The target is a putative transcriptional regulator from Bacillota.

Target sequence: MIEDMIENADCPCHGTNLEKLIHPAILTLLMAEELHGYSIVKKLPENCMLQGRKPDPSGVYRCLKSMEQQGYVTSVWNISNPGQAKRLYRITDDGIRCLQTWINTLEDYYRSLGLFLSFAKNAVLNNTADNNKEDHPH

Starting minibinder sequence: DEDAERNARIRRLLRRLFRRLRREGRLSETDEAAFEYFEDAYYDGGSVRDAFAENREGDPGMEEAREILREVQ

Backbone model:
């Protein structure tokens, strides 16, 4: 059995590349309703793409700004009290098309991922079997 | 109560710090994003200190904020 020996800082074994799916996750949340950035940060872990880990909030806010600059979302200031303003985000038609493209890409990747996972599991299992110290009893 | 008063004091200190850093041109894009998150947390009745701790990046504005937060009881 391979043990996780990686510390928390820059640990690649814990799937840090999964954070690249934050863009389609945000767009998916905004398909259902308009949301403030704070709500988006809180809702992202529930969508399983982060494996329960909380996203870095400033990274999410930069991602929202980037998607707005690219035209995938828009925002308005929601001013409820003097001195308080929160940005309300909504998905655009271009954002919906972007999400549809993501879905197609992810479906293809999902179908291929099972084969890769079986390959990786067999490699680990075969290495463990080769290292069995009981090979000598007979 | 004391928790609400502490939370409001932390918010005021962070707002003052970030206004100064912004005037000095010393806020990164990450610092500005983090600041907006702190303000949103406060608006929703959340803890500004806890919202700050959720950010793992160490840009200059965040480092100065950490020093201020260490001094607040």
């Amino acid at each position: 059995m391979i043990e996780d020996m990686i510390e928390n800082a820059d640990c690649p074994c814990h799937g840090t590349n999964l954070e690249k799916l934050i863009h389609p996750a945000i767009l998916t949340l905004l398909m259902a309703e308009e949301l403030h950035g704070y709500s988006i940060v809180k809702k992202l872990p529930e969508n399983c793409m982060l494996q329960g880990r909380k996203p870095d909030p400033s990274g999410v806010y930069r991602c929202l700004k980037s998607m707005e600059q690219q035209g995938y979302v828009t925002s308005v200031w929601n001013i409820s009290n003097p001195g308080q303003a929160k940005r309300l985000y909504r998905i655009t038609d271009d954002g919906i098309r972007c999400l549809q493209t993501w879905i197609n890409t992810l479906e293809d990747y999902y179908r291929s991922l099972g084969l890769f996972l079986s390959f990786a599991k067999n490699a680990v299992l075969n290495n463990t079997a080769d290292n069995n110290k009981e090979d000598h009893p007979h | 109560d004391e928790d609400a008063e502490r939370n409001a004091r932390i918010r005021r200190l962070l707002r003052r710090l970030f206004r100064r850093l912004r005037r000095e041109g010393r806020l990164s894009e990450t610092d500005e994003a983090a600041f907006e998150y702190f303000e949103d947390a406060y608006y929703d009745g959340g803890s500004v200190r806890d919202a700050f701790a959720e950010n793992r990046e160490g840009d200059p504005g965040m480092e100065e904020a950490r020093e201020i937060l260490r001094e607040v009881q």

Everything said here about structures and outcomes comes from computational prediction, and none of it has been measured.

## Design 1: position 57

Changing the binder's glutamate 57 to glutamine is predicted to be tolerated, with no real gain. This loop glutamate sits near the target's Asp56, another negative charge, whereas the neutral glutamine rests against that aspartate. Since removing the like charge achieves so little, the repulsion is probably minor. The starting binder remains the parent sequence, on which the next design is built.

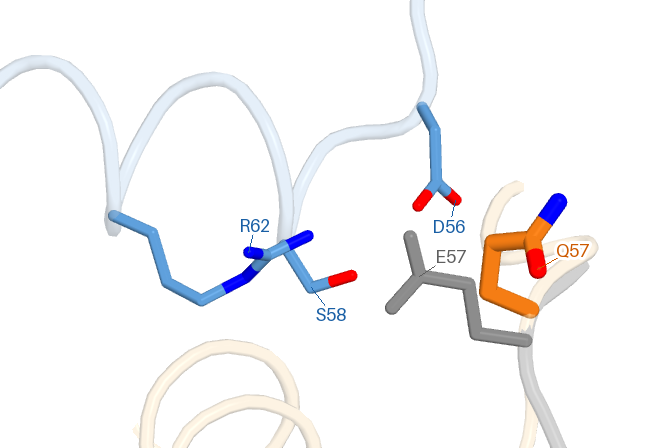
Glutamate 57 to glutamine near target Asp56, Ser58 and Arg62, with the old side chain gray, the new one orange and target residues blue. Here and below, any dashes link polar atoms that lie close in one sampled model; the text goes by what most predictions agree on, which may be fewer bonds.

## Design 2: positions 29, 36 and 57

Glutamate 29 to isoleucine, glutamate 36 to histidine and glutamate 57 to leucine together come out far behind in the prediction. In the parent's second helix, Glu29 lies against target Arg62, while Glu36 touches target Tyr61 and forms a salt bridge with Arg87. The variant cannot be placed reliably on the target. Removing acids that face arginines may contribute, but the substitutions cannot be judged separately.

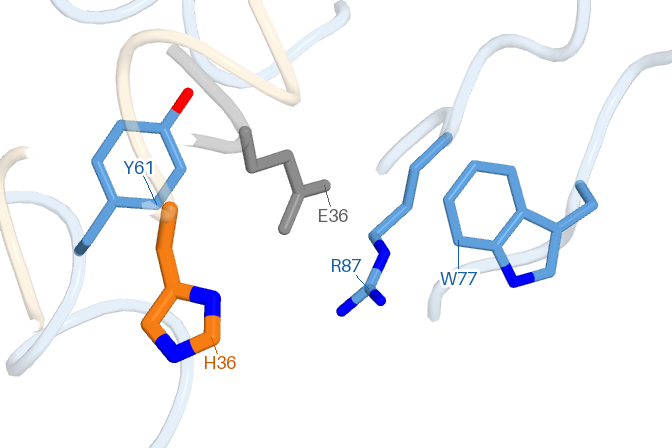
Glutamate 36 to histidine, with target Tyr61, Trp77 and Arg87.

## Design 3: positions 33, 37 and 40

Combining alanine 33 to phenylalanine, tyrosine 37 to serine and aspartate 40 to proline is predicted to be severely damaging. In the parent's helix 2, Tyr37 nestles among target Tyr38, Val41, Pro57 and Tyr61, Ala33 meets target Ser58, and Asp40 hydrogen bonds to target Tyr61. No trustworthy complex emerges, and each change is a plausible cause: serine gives up aromatic packing, phenylalanine may crowd its site, and proline tends to break helices.

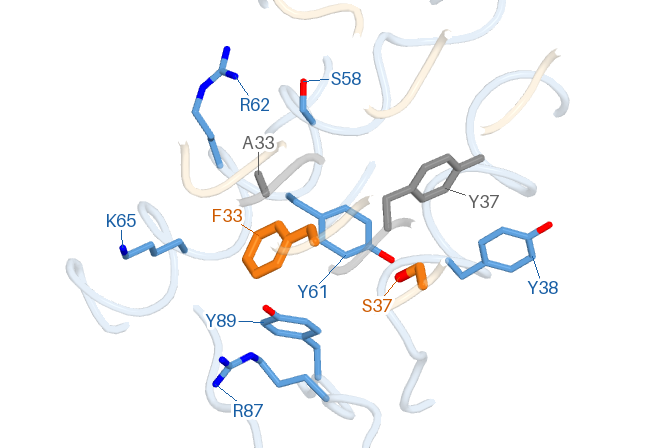
Tyrosine 37 to serine and alanine 33 to phenylalanine, overlaid on the parent's pose near target Tyr38, Ser58, Tyr61 and Arg62.

## Design 4: positions 36, 55 and 56

With glutamate 36 to leucine, asparagine 55 to lysine and arginine 56 to methionine, the binder underperforms badly in silico. The parent's loop hydrogen bonds to target Ser58 through Asn55, and to the backbone of target Lys54 through Arg56. Disturbing this loop while removing the salt bridge to target Arg87 may be too much at once, though the modelled complex is too uncertain to show new contacts.

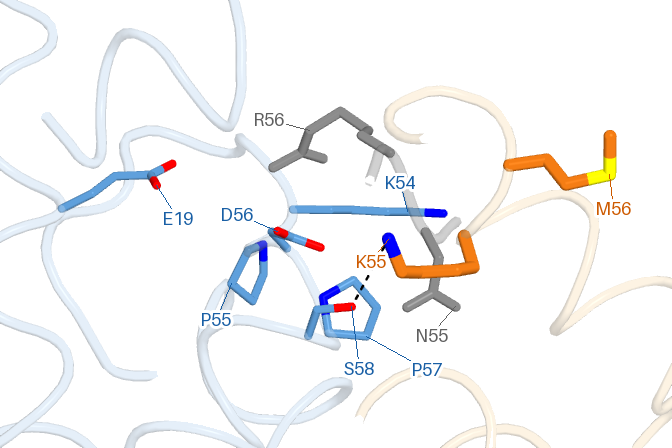
Asparagine 55 to lysine and arginine 56 to methionine, with target Lys54, Asp56, Pro57 and Ser58.

## Design 5: position 43

Tyrosine 43 to valine is predicted to be advantageous. Both side chains reach from helix 2 to the target's Gln84 and Lys86, so the contacts do not explain the gain, and binder Arg56 even moves near a like charge, target Arg53. A compact side chain may simply fit more easily here. This design becomes the parent sequence.

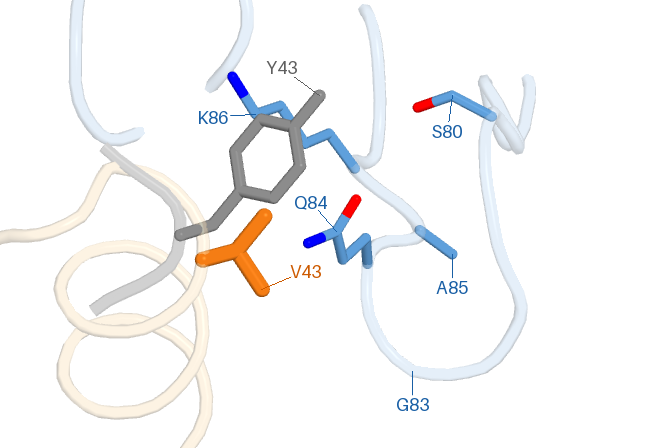
Tyrosine 43 to valine beside target Gln84, Ala85 and Lys86.

## Design 6: positions 37, 40 and 54

Tyrosine 37 to arginine, aspartate 40 to glutamate and glutamate 54 to phenylalanine leave the binder far behind its new parent in the prediction. It has no dependable placement on the target. Arginine is probably a poor substitute for a ring among target Tyr38, Val41, Pro57 and Tyr61, and the longer acid may misalign the hydrogen bond to Tyr61. In helix 3, phenylalanine cannot reproduce the salt bridge from binder Glu54 to target Lys42.

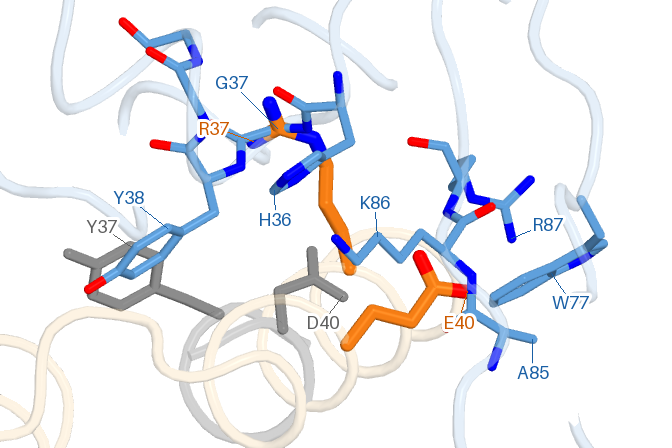
Tyrosine 37 to arginine and aspartate 40 to glutamate, overlaid on the parent's pose near target His36, Tyr38, Lys86 and Arg87.

## Design 7: positions 44, 57 and 58

A binder carrying aspartate 44 to glutamate, glutamate 57 to valine and glycine 58 to arginine outperforms the parent in silico. On helix 2, Glu44 keeps the aspartate's contact with target Tyr38 and its salt bridge with Lys86. One methylene longer, it also hydrogen bonds to target His36, as binder Asp40 now does too.

In the loop, Val57 removes the like charge beside target Asp56 and only grazes the surface, Arg58 finds no lasting partner, and Arg56 loses its bond to the backbone of target Lys54. The bonding around His36 is an attractive explanation, but no design isolates it. All three substitutions join Val43 in the parent sequence.

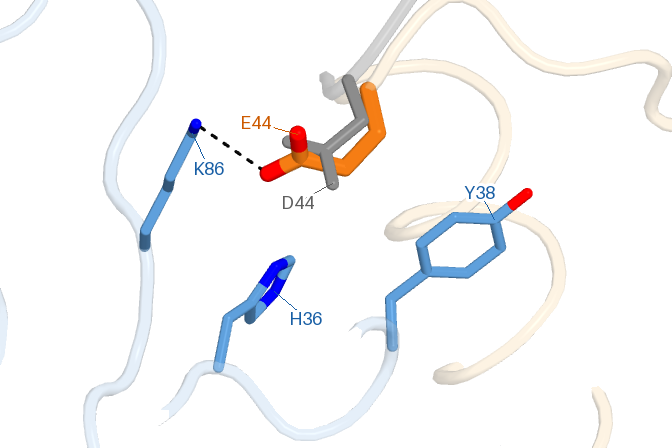
Aspartate 44 to glutamate, with target His36, Tyr38 and Lys86.

## Design 8: position 5

Glutamate 5 to arginine comes out level with the parent in the prediction. Neither side chain at this helix 1 position makes a consistent contact with the target, which probably explains why even a charge reversal passes unnoticed. The substitution is not kept.

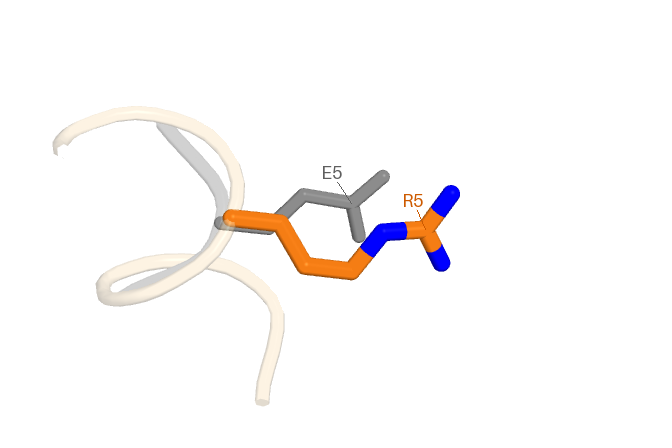
Glutamate 5 to arginine, with no target residue near enough to draw.

## Design 9: position 46

Glycine 46 to valine is predicted to be tolerated, without benefit. The loop glycine only brushes target Tyr38, and valine packs against the ring. Meanwhile, binder Glu54 and Asn55 lose contact with target Pro57, and Asn55 loses its bond to the backbone of target Ser58. The gain and losses may cancel, and the parent keeps Gly46.

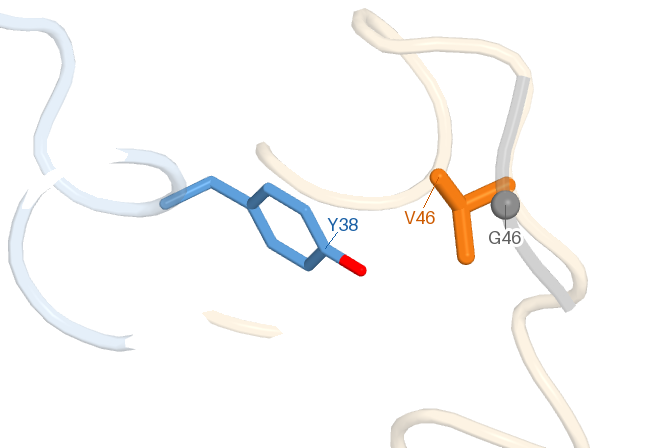
Glycine 46 to valine beside target Tyr38.

## Design 10: positions 16, 34 and 56

The combination of arginine 16 to alanine, alanine 34 to glycine and arginine 56 to proline underperforms in silico. Binder position 16 has no regular target contact either way. Gly34 gains a backbone hydrogen bond to target Ser58, but Pro56 loses the one Arg56 makes to target Asp56, and the salt bridge from binder Glu36 to target Arg87 disappears. Proline, which lacks a backbone NH, may distort the loop, while glycine may loosen helix 2.

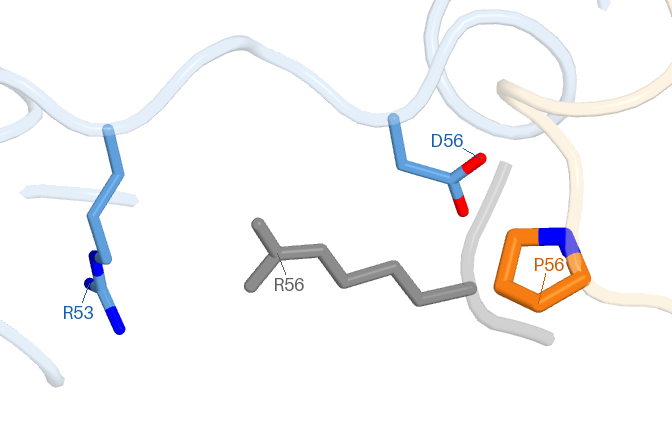
Arginine 56 to proline, with target Arg53 and Asp56.

## Design 11: positions 36, 46 and 54

Together, glutamate 36 to leucine, glycine 46 to glutamine and glutamate 54 to leucine are predicted to be highly damaging. Leu36 still touches target Tyr61, and Gln46 meets target Tyr38. However, the salt bridges from Glu36 to target Lys65 and Arg87 are gone, as is the one from Glu54 to target Lys42. Binder Asn55 also lets go of target Pro57 and Ser58. The added packing apparently cannot make up for these losses.

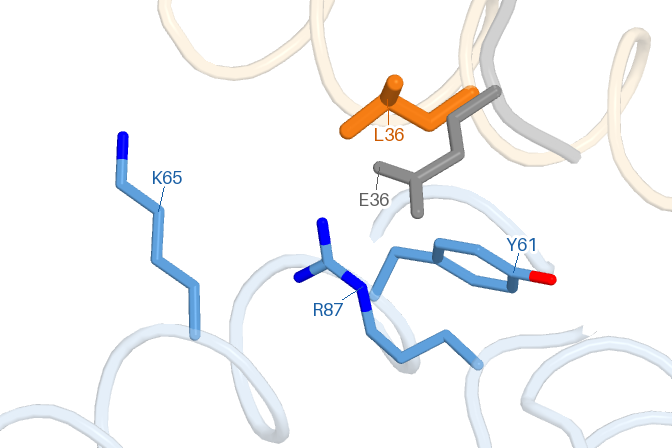
Glutamate 36 to leucine, with target Tyr61, Lys65 and Arg87.

## Design 12: positions 44, 54 and 57

Glutamate 44 to isoleucine, glutamate 54 to leucine and valine 57 to lysine put this design far behind in the prediction. No convincing bound arrangement is found. The binder gives up the acids that pair with target Lys86 and Lys42 and adds a positive charge, which probably makes it a poor match for this largely basic surface.

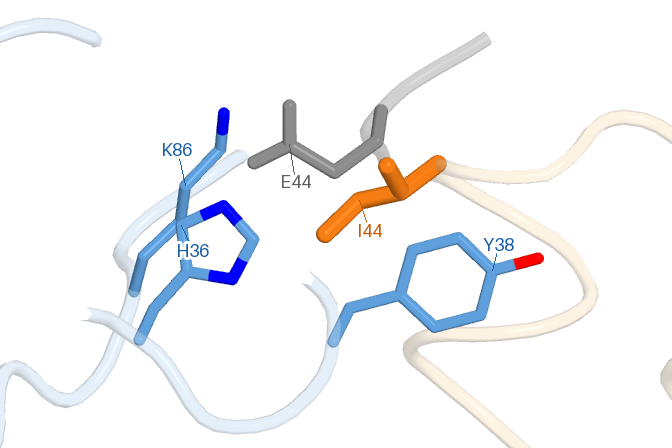
Glutamate 44 to isoleucine, with target His36, Tyr38 and Lys86.

## Design 13: positions 36, 46 and 54 revisited

With glutamate 36 to isoleucine, glycine 46 to alanine and glutamate 54 to phenylalanine, the design underperforms by a wide margin in silico. Ile36 retains contact with target Tyr61 and Ala46 leans on target Tyr38, but Phe54 finds nothing to settle against. As in design 11, the salt bridges to target Lys42, Lys65 and Arg87 vanish, suggesting that at least one of the two glutamates matters.

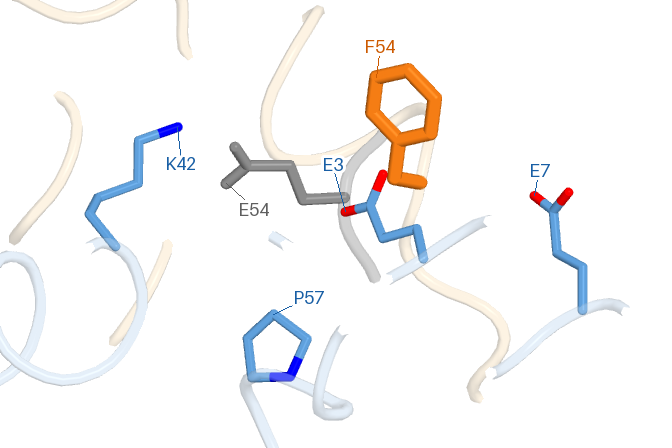
Glutamate 54 to phenylalanine, with target Glu3, Glu7, Lys42 and Pro57.

## Design 14: position 36

On its own, glutamate 36 to alanine is predicted to be tolerated, about matching the parent, which stays unchanged. Alanine still contacts target Tyr61 but cannot pair with Lys65 or Arg87, so those salt bridges look dispensable. For designs 11 and 13, this shifts suspicion toward the loss of binder Glu54, although they also put larger side chains than alanine at position 36.

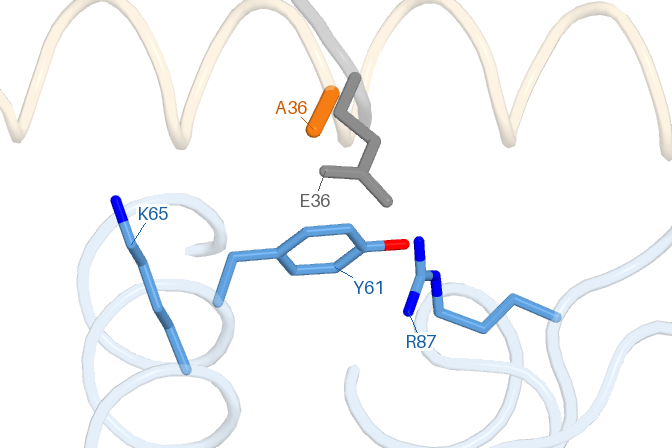
Glutamate 36 to alanine, with target Tyr61, Lys65 and Arg87.

## Design 15: position 40

Aspartate 40 to alanine comes out far behind in the prediction. The binder's aspartate hydrogen bonds to both His36 and Tyr61 of the target, whereas alanine merely rests against target Tyr38. As the only substitution, it accounts for the drop, most likely through those lost bonds. Compare design 14: acids one helical turn apart can both look well connected yet differ greatly in importance.

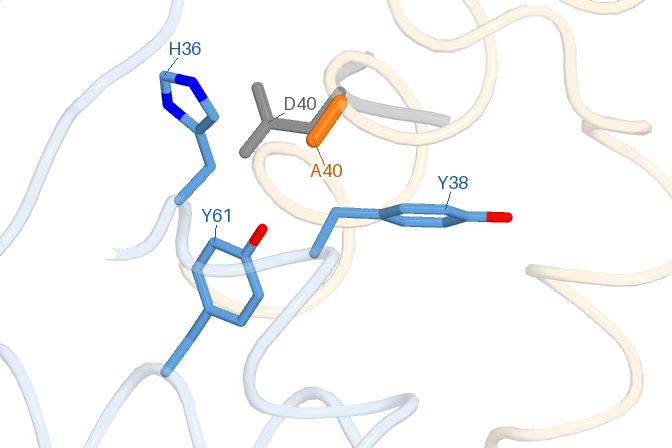
Aspartate 40 to alanine, with target His36, Tyr38 and Tyr61.

## Design 16: positions 43, 55 and 68

Valine 43 to arginine, asparagine 55 to isoleucine and isoleucine 68 to valine roughly tie with the parent in silico and are not kept. Arg43 touches target Gln84 but no longer Lys86. Ile55 stays against target Pro57 without bonding to Ser58, and position 68, in helix 4, remains outside the interface. Binder Asp40 and Glu44 lose their bonds to target His36, perhaps offset by new ones from Tyr37 to target Lys42 and from Arg56 to the backbone of target Lys54.

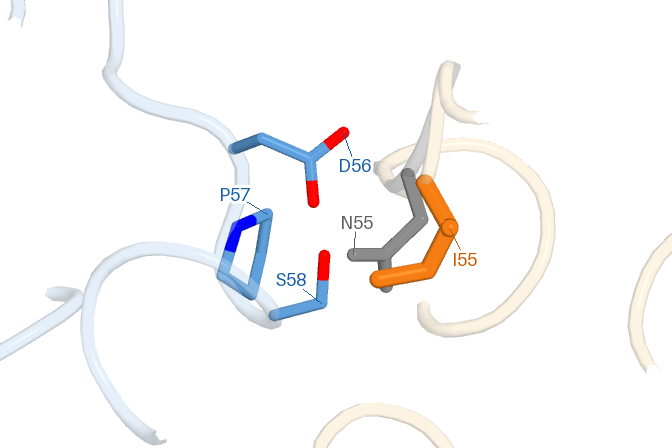
Asparagine 55 to isoleucine, with target Asp56, Pro57 and Ser58.

## Design 17: positions 11, 43 and 54

Introducing arginine 11 to tryptophan, valine 43 to isoleucine and glutamate 54 to isoleucine is predicted to be very damaging. Binder position 11 does not engage the target, and Ile43 keeps valine's partners. Ile54 still meets target Pro57 but cannot pair with Lys42, and binder Asp40 loses its hold on target His36. The missing salt bridge fits the earlier pattern, though an effect of the other substitutions cannot be excluded.

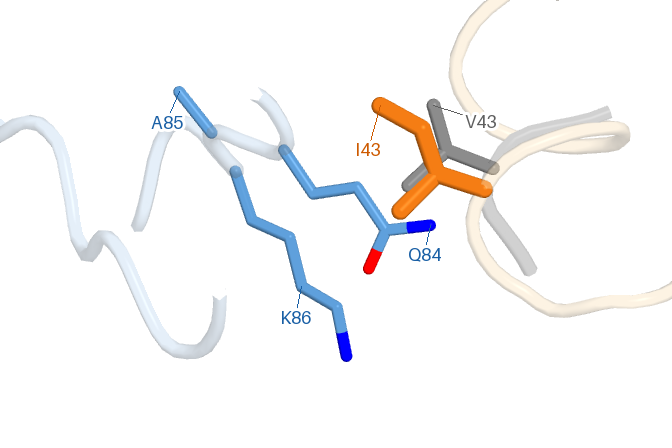
Valine 43 to isoleucine, with target Gln84, Ala85 and Lys86.

## Design 18: positions 40, 41 and 54

A design with aspartate 40 to isoleucine, alanine 41 to tryptophan and glutamate 54 to valine greatly underperforms in silico. Its position on the target is unresolved. The new side chains cannot supply the hydrogen bonds to target His36 and Tyr61 or the salt bridge to Lys42, and tryptophan may be too bulky where binder Ala41 meets target Tyr38.

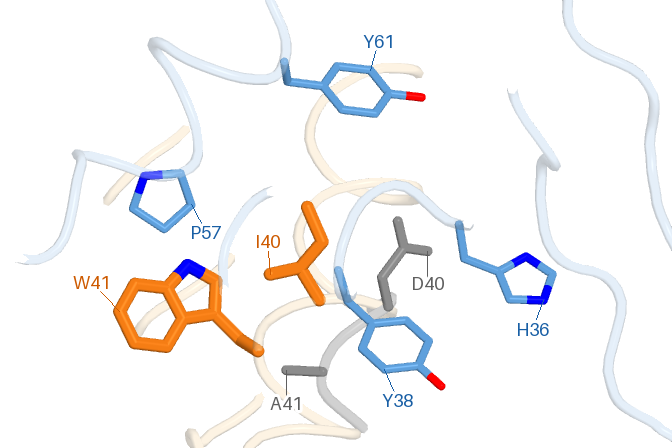
Aspartate 40 to isoleucine and alanine 41 to tryptophan, with target His36, Tyr38, Pro57 and Tyr61.

## What the predictions favor

The best binder overall is design 7, which comes out far ahead of the start in the prediction and has a confidently modelled interface. It carries tyrosine 43 to valine, aspartate 44 to glutamate, glutamate 57 to valine and glycine 58 to arginine.

Final sequence: DEDAERNARIRRLLRRLFRRLRREGRLSETDEAAFEYFEDAYVEGGSVRDAFAENRVRDPGMEEAREILREVQ

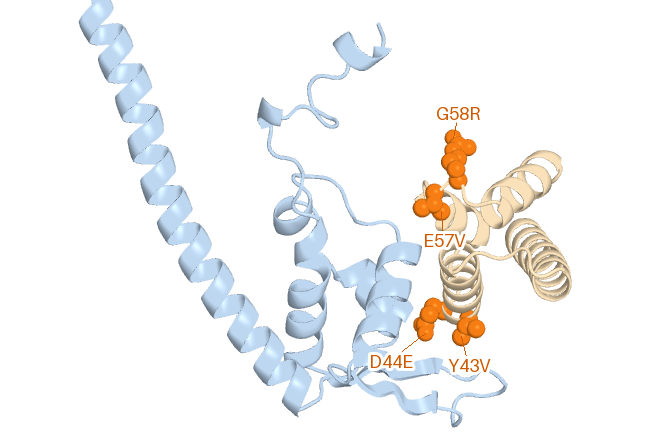
The final complex, with the target pale blue, the binder pale orange and side chains that differ from the start as orange spheres.

The predictions favor a helix that lays an aromatic ring on the target's Tyr38, Val41, Pro57 and Tyr61, with acids serving the polar and basic residues nearby. The clearest requirement is binder Asp40, which hydrogen bonds to target Tyr61 and His36. Binder Tyr37 supplies the ring, and Glu54 on helix 3 pairs with target Lys42. Every design replacing either falls far behind, although always with other substitutions present.

Toward target Gln84 and Lys86, valine is favored over tyrosine at binder position 43. Glutamate at 44 reaches both His36 and Lys86 of the target, but its benefit is seen only alongside Val57 and Arg58. Binder Glu29 and Thr30 offer polar partners to target Arg62, and small residues seem the safer choice at binder positions 33 and 41. There is more freedom at positions 5, 36, 46, 55 and 57, each of which accepts a substitution in at least one design.

The predictions argue against trading Asp40 or Glu54 for hydrophobic residues, giving up the ring of Tyr37, or removing several interface acids at once. More tentatively, they also discourage proline or glycine in helix 2 and proline at loop position 56.